A tryptophan sits on one strand of this binding site, among valines, a phenylalanine and several positively charged side chains. It belongs to our target, a cupin type-2 domain-containing protein from unclassified Candidatus Rokubacteria.

Target sequence: MPIASLFDGQAPGSIIVSRKKDYPVVTFDGSSERWTVLGAGLFQGKIRAVVSTLGARSRGVTTEKVVIKPGQMKLFYVLQGKVVLHYNGDRHVLETGDSALLDGGTPHGWENLGGKQAAALWVILG

The starting minibinder, 63 residues long: SREMRLNAEGAYEELARLLKQGHPELLPYFEKAKEIVKNIEYYAAEDLVVAYVEIMLAIEAVQ

In silico complex, binder last:
Amino acid sequence: MPIASLFDGQAPGSIIVSRKKDYPVVTFDGSSERWTVLGAGLFQGKIRAVVSTLGARSRGVTTEKVVIKPGQMKLFYVLQGKVVLHYNGDRHVLETGDSALLDGGTPHGWENLGGKQAAALWVILG
Amino acid sequence: SREMRLNAEGAYEELARLLKQGHPELLPYFEKAKEIVKNIEYYAAEDLVVAYVEIMLAIEAVQ
């Protein structure tokens, strides 16, 4: 039943509690990226949340093209390290505690140019 | 990435199999997986990861 905490099936006004040990983790062979899914489609799909980590001197997947879900709002928040957020061809250097609100339909990505692991929270709205 | 595409293709194939077995509630997830496979270069990584997890949870729920 811990997986049920990630589904949108709760009555309005309820709380969804998830435990660290129960989060789905996605990794890819040959990549330092690690994705911990905190919430997948909560509250009728209104909010999703993931934590991503990147190893030293690593680049995350970046889209160079318009993302299919234009208008979807995202919060990017740096949990650890110093990173570069790419947005619409521009570079934004962000340090621990910095954040960006972005249009999820605009091309974006991130990378860790530093010598230590970096981590960021993505909150995906809409 | 190539692994994200392979994961999406694997989910698509599994959903197709489950639909043939009579799990029509999976149709929206099947259509989503099909869209992702066709359009993977237009998805941001965090969106692909969340969609993949949502699909796998739906698959798990019918087994």
């Amino acid at each position: 039943m811990p997986i049920a905490s990630l589904f949108d099936g709760q009555a309005p006004g309820s709380i969804i509690v998830s435990r660290k040990k129960d989060y789905p983790v996605v990794t890819f062979d040959g990549s330092s990226e690690r994705w911990t899914v905190l919430g997948a489609g909560l509250f009728q799909g209104k909010i999703r949340a993931v934590v991503s980590t990147l190893g030293a001197r690593s680049r995350g997947v970046t889209t160079e093209k318009v993302v299919i879900k234009p208008g979807q709002m995202k919060l990017f928040y740096v949990l650890q390290g110093k990173v570069v957020l790419h947005y619409n061809g521009d570079r934004h250097v962000l340090e621990t505690g910095d954040s960006a609100l972005l249009d999820g339909g605009t091309p974006h990505g991130w990378e860790n140019l530093g010598g230590k692991q970096a981590a960021a929270l993505w909150v995906i709205l809409g | 990435s190539r692994e994200m595409r392979l994961n999406a293709e694997g989910a698509y194939e599994e959903l197709a199999r489950l639909l043939k077995q009579g799990h029509p509630e999976l149709l929206p997830y099947f259509e989503k997986a099909k869209e992702i496979v066709k359009n993977i270069e237009y998805y941001a990584a965090e969106d692909l990861v969340v969609a993949y997890v949502e699909i796998m949870l739906a698959i798990e729920a019918v087994q």

Every structure and outcome here is computed, not measured. Each step mutates the current lead, the best binder so far, and is judged against it.

## Step 1: Positions 47 and 49

Does D to E at position 47, with V to T at position 49, improve, impair or maintain binding?

Prediction: Likely impairs it greatly. Binder D47 forms a salt bridge with target K74, while V49 nestles against target V26, F28 and W35. The variant has no reliable pose, but threonine's hydroxyl plausibly suits that greasy patch poorly.

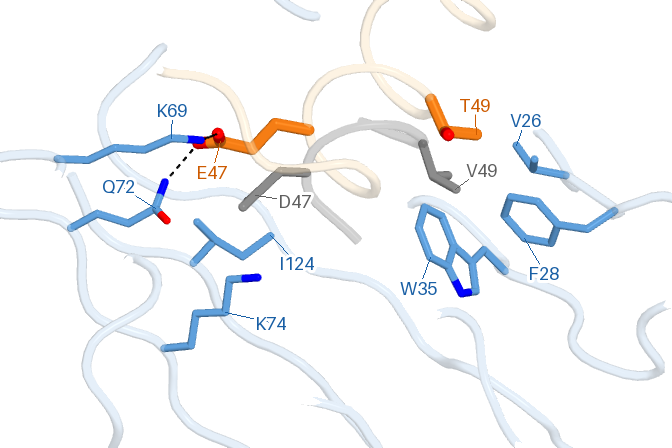
D to E at position 47 and V to T at position 49 (old gray, new orange), with target F28, W35 and K74 (blue). Only one of the repeated predictions is pictured each time, with dashes for its possible hydrogen bonds; the text follows the consensus of the predictions, so the two can differ.

## Step 2: Positions 50 and 53

Would V to I at position 50 and V to N at position 53 weaken or strengthen the grip?

Prediction: Weaken it severely. Binder V50 rests against target A40 and R48, and V53 against target P24 and V37. The variant cannot be placed confidently, perhaps because polar asparagine faces a nonpolar surface.

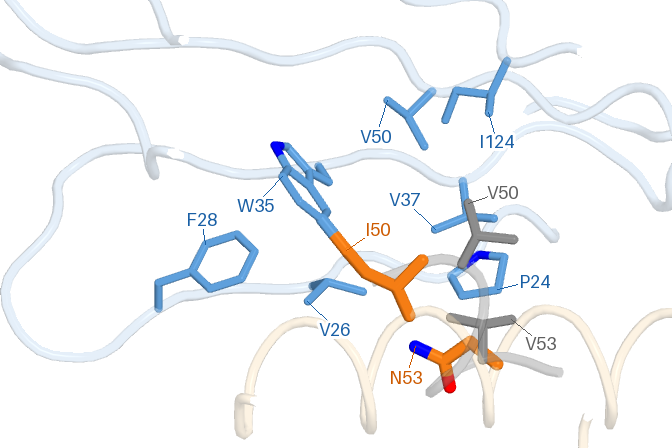
V to I at position 50 and V to N at position 53, with target P24 and V37.

## Step 3: Two glutamates

True or false: E to V at position 46, with E to S at position 54, strengthens binding?

Prediction: False; binding gets far weaker. Binder E46 lies against target W35, W122 and I124, pairs with K74 and hydrogen-bonds to H108. Binder E54 pairs with target R48. Neither replacement can form a salt bridge, which may explain why no convincing pose emerges.

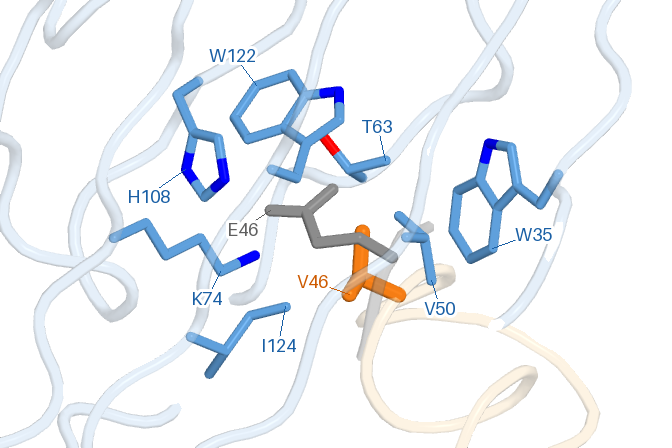
E to V at position 46, with target K74, H108 and W122.

## Step 4: Positions 3 and 60

What happens to affinity with E to D at position 3 and E to K at position 60?

Prediction: Affinity holds about steady, so the starting design stays. Like E3, binder D3 touches target F28 and hydrogen-bonds to the D29 backbone, near that residue's like charge. Position 60 has little to lose, having only grazed target I3.

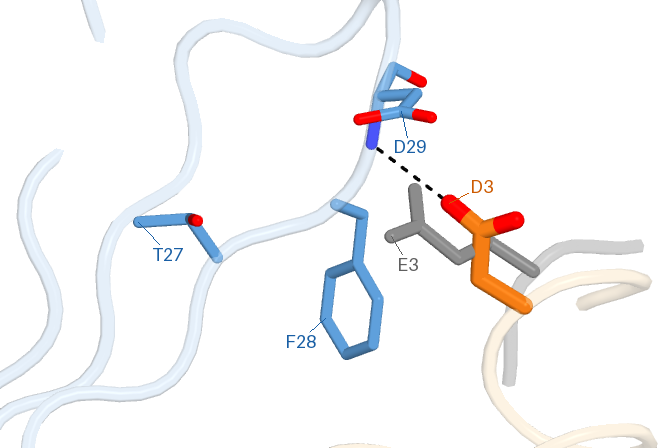
E to D at position 3, with target F28 and D29.

## Step 5: Positions 45 and 46

True or false: A to F at position 45, with E to I at position 46, makes a weaker binder?

Prediction: True, much weaker. Binder F45 adds contact with target F28, but I46 loses the links to target K74 and H108, and the pose shifts. Extra hydrophobic bulk apparently cannot replace those polar bonds.

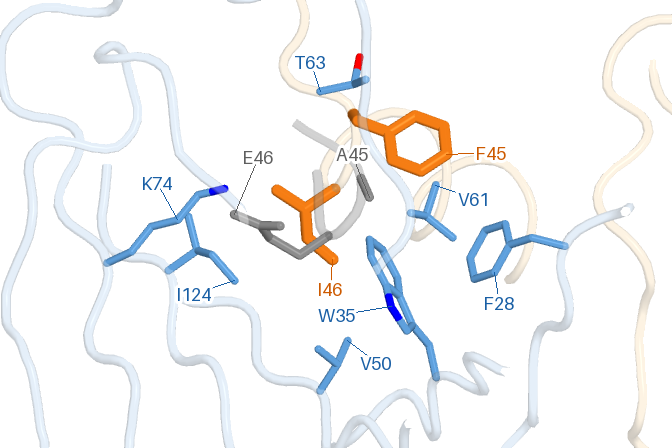
A to F at position 45 and E to I at position 46, with target F28, W35 and K74.

## Step 6: Positions 42 and 57

After Y to E at position 42 and L to E at position 57, does the binder hold on more or less avidly?

Prediction: Far less avidly, with no dependable pose. Binder Y42 leans on target K65 and I68, and L57 on target I3 and F7. Carboxylates are probably poor substitutes in this largely nonpolar packing.

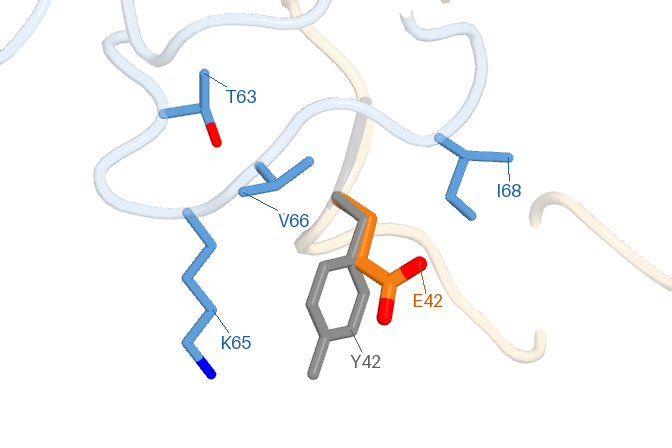
Y to E at position 42, overlaid on the earlier pose, with target K65 and I68.

## Step 7: Positions 42 and 49

Does Y to L at position 42, with V to I at position 49, improve, impair or maintain binding?

Prediction: Likely improves it, and both mutations enter the current lead. Binder I49 still meets target V26, F28 and W35, perhaps filling the space better, while L42 loses tyrosine's backbone hydrogen bond to target I68. Elsewhere, binder S1 and R2 gain backbone bonds to target K21 and V25. Neither mutation can take sole credit.

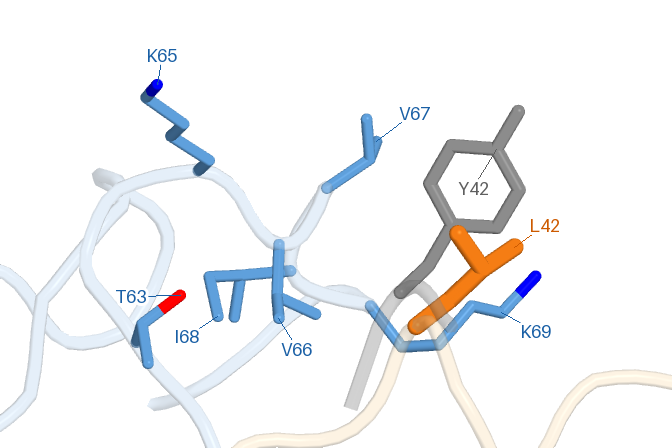
Y to L at position 42, with target V66, V67 and I68.

## Step 8: Positions 42 and 44

Would L to E at position 42 and A to W at position 44 weaken or strengthen the grip?

Prediction: Weaken it sharply. Position 42 loses its light contact with target V66 through I68. Binder A44 brushes target K74 and H108, whereas W44 skims K65 and V67. Binder A45 and E46 lose some packing too, suggesting that tryptophan unsettles its neighbors.

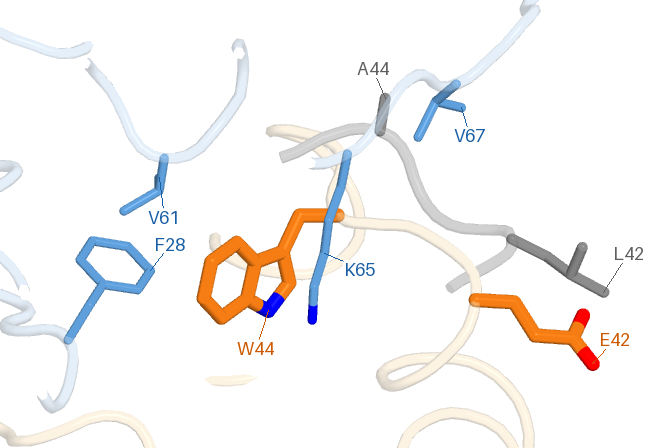
L to E at position 42 and A to W at position 44, old binder overlaid on the new pose, with target K65 and V67.

## Step 9: Positions 1 and 3

True or false: S to N at position 1, with E to M at position 3, strengthens binding?

Prediction: False; binding gets weaker. The backbone bond to target K21 and the salt bridge to target R34 disappear, and binder M3 settles on target F28. The pose shifts and backbone bonds to target V25 break, so disrupted strand pairing is a likely cause.

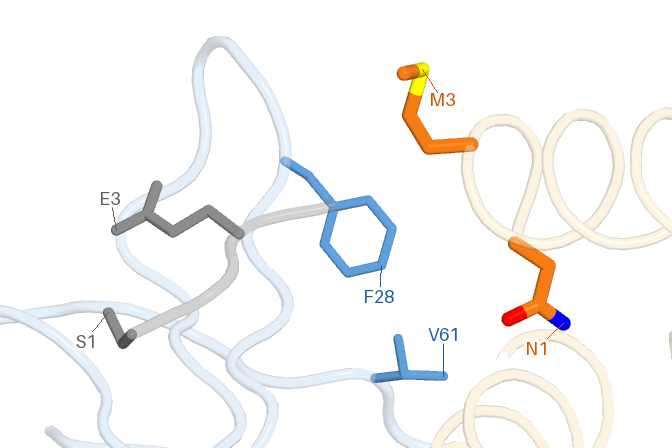
S to N at position 1 and E to M at position 3, old binder overlaid on the new pose, with target F28 and V61.

## Step 10: Two alanines

What happens to affinity with A to V at position 44 and A to S at position 45?

Prediction: Affinity falls. In a shifted pose, binder V44 moves onto target F28, W35 and V61, while S45 keeps little of alanine's contact with W35. Binder E46 loses its hydrogen bond to target H108, possibly part of the cost.

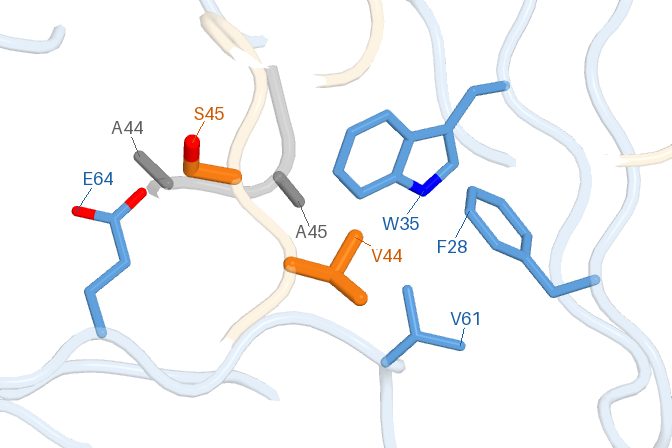
A to V at position 44 and A to S at position 45, old binder overlaid on the new pose, with target F28 and W35.

## Step 11: Positions 6 and 49

True or false: L to K at position 6, with I to M at position 49, makes a weaker binder?

Prediction: True, far weaker, with no trustworthy pose. Binder L6 and I49 both cover target V26 and F28. A charged lysine and a flexible methionine may seal this hydrophobic patch badly.

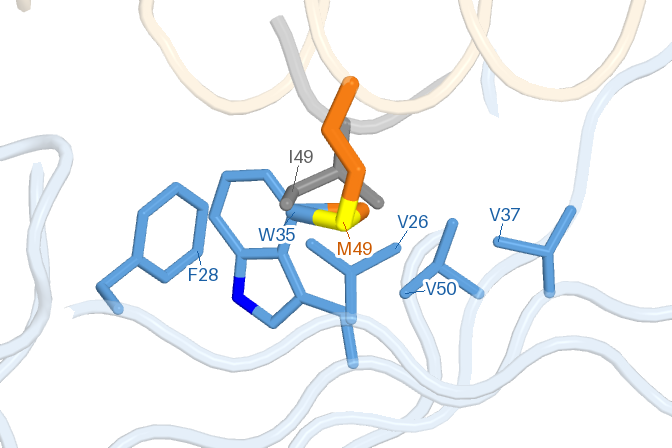
I to M at position 49, with target V26, F28 and W35.

## Step 12: Positions 42 and 50

After L to V at position 42 and V to P at position 50, is binding more or less avid?

Prediction: Much less avid. Binder V42 now packs against target K65 and V67, and P50 keeps contact with target R48, so the contacts explain little. Proline may strain the binder's third helix.

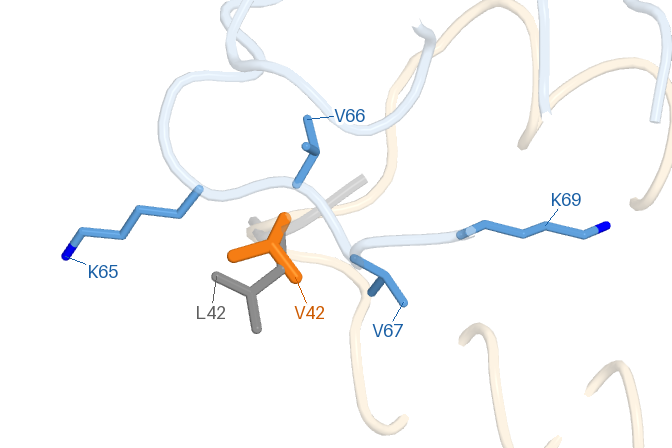
L to V at position 42, with target K65 and V67.

## Step 13: Positions 1 and 44

Does S to P at position 1, with A to V at position 44, improve, impair or maintain binding?

Prediction: Likely impairs it greatly. Binder P1 loses the backbone bond to target K21, while V44 presses against target T63 and H108. The lost bond, or crowding where alanine fits easily, could be responsible.

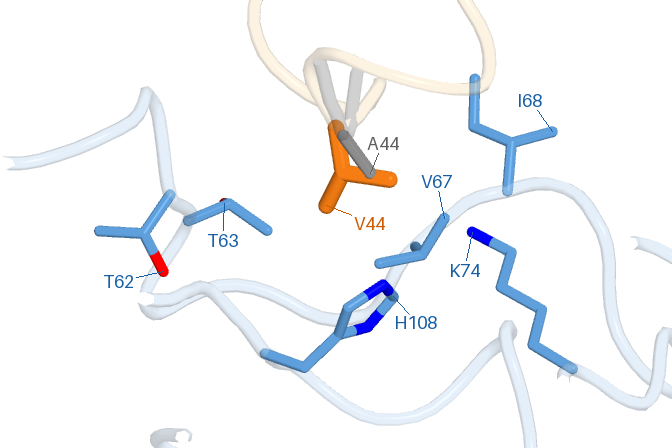
A to V at position 44, with target T63 and H108.

## Step 14: Positions 44 and 57

Would A to P at position 44 and L to P at position 57 weaken or strengthen the grip?

Prediction: Weaken it drastically, leaving the pose uncertain. Binder L57 reaches target I3 and F7 from a helix, which proline probably distorts. Binder P44 may also constrain the loop beside target H108.

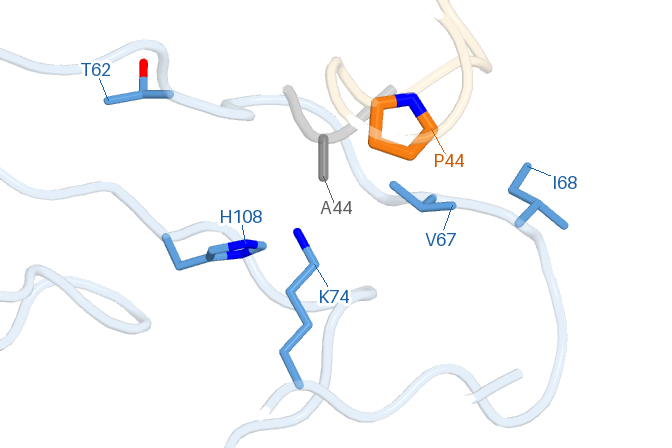
A to P at position 44, with target K74 and H108.

## Step 15: Positions 44 and 53

True or false: A to L at position 44, with V to Y at position 53, strengthens binding?

Prediction: False; binding gets far weaker. Binder A44 sits near target K74 and H108, and V53 against target P24 and V37. Larger side chains may not fit, though there is no firm pose to confirm it.

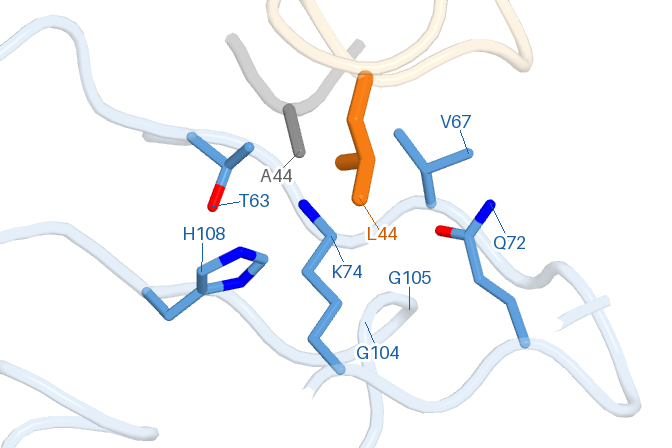
A to L at position 44, with target K74 and H108.

## Step 16: Two leucines

What happens to affinity with L to F at position 6 and L to Y at position 42?

Prediction: Affinity rises, and both mutations join the current lead. Binder F6 gives up target V26 but keeps the backbone bond to T27 and contact with F28, perhaps benefiting from aromatic packing. Restored Y42 regains its backbone bond and packing with target I68, and binder E41 gains a hydrogen bond to target T63. Either mutation could drive the gain.

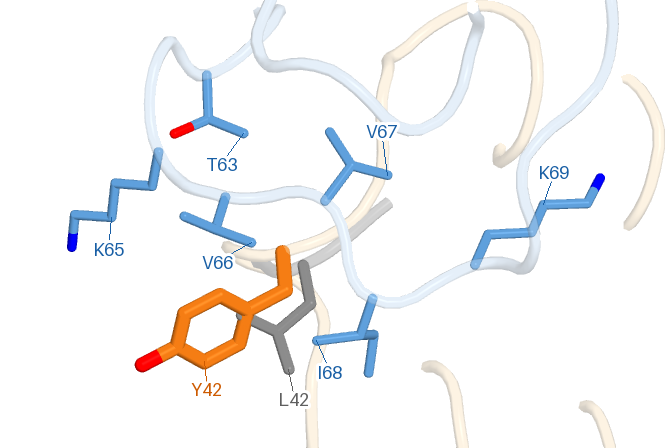
L to Y at position 42, with target T63 and I68.

## Step 17: Positions 2 and 58

True or false: R to F at position 2, with A to D at position 58, makes a weaker binder?

Prediction: True, much weaker. Binder F2 keeps the backbone bond to target V25 but loses that to Y23, and binder N39 and Y42 lose their packing against target I68. Position 58 makes no lasting target contact either way, so any effect there is presumably indirect.

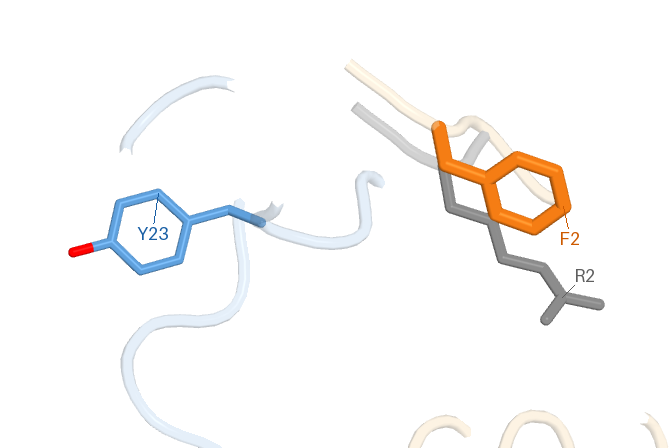
R to F at position 2, with target Y23.

## What this target wants

The best design comes from step 16 and is predicted to bind far better than the start. It carries L to F at position 6 and V to I at position 49, with tyrosine back at 42.

Final sequence: SREMRFNAEGAYEELARLLKQGHPELLPYFEKAKEIVKNIEYYAAEDLIVAYVEIMLAIEAVQ

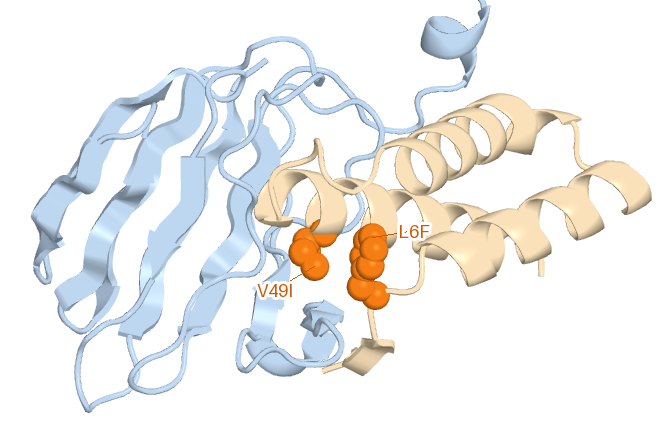
The final complex, target pale blue and binder pale orange, with side chains that differ from the start as orange spheres.

The predictions favor a binder whose first six residues pair backbone to backbone with target K21, Y23, V25 and T27. They favor hydrophobic binder residues, F6, I49 and V53, across target P24, V26, F28, W35 and V37, with binder Y42 against target I68. Acidic side chains complete the fit: binder E46 and D47 at target K74, E54 at target R48, and E3 at target R34.

Because mutations come in pairs, rules for single positions remain inferences. Still, the predictions favor keeping small alanines at binder positions 44 and 45, and avoiding polar groups on the hydrophobic face, nonpolar replacements for E46, and proline in the third helix.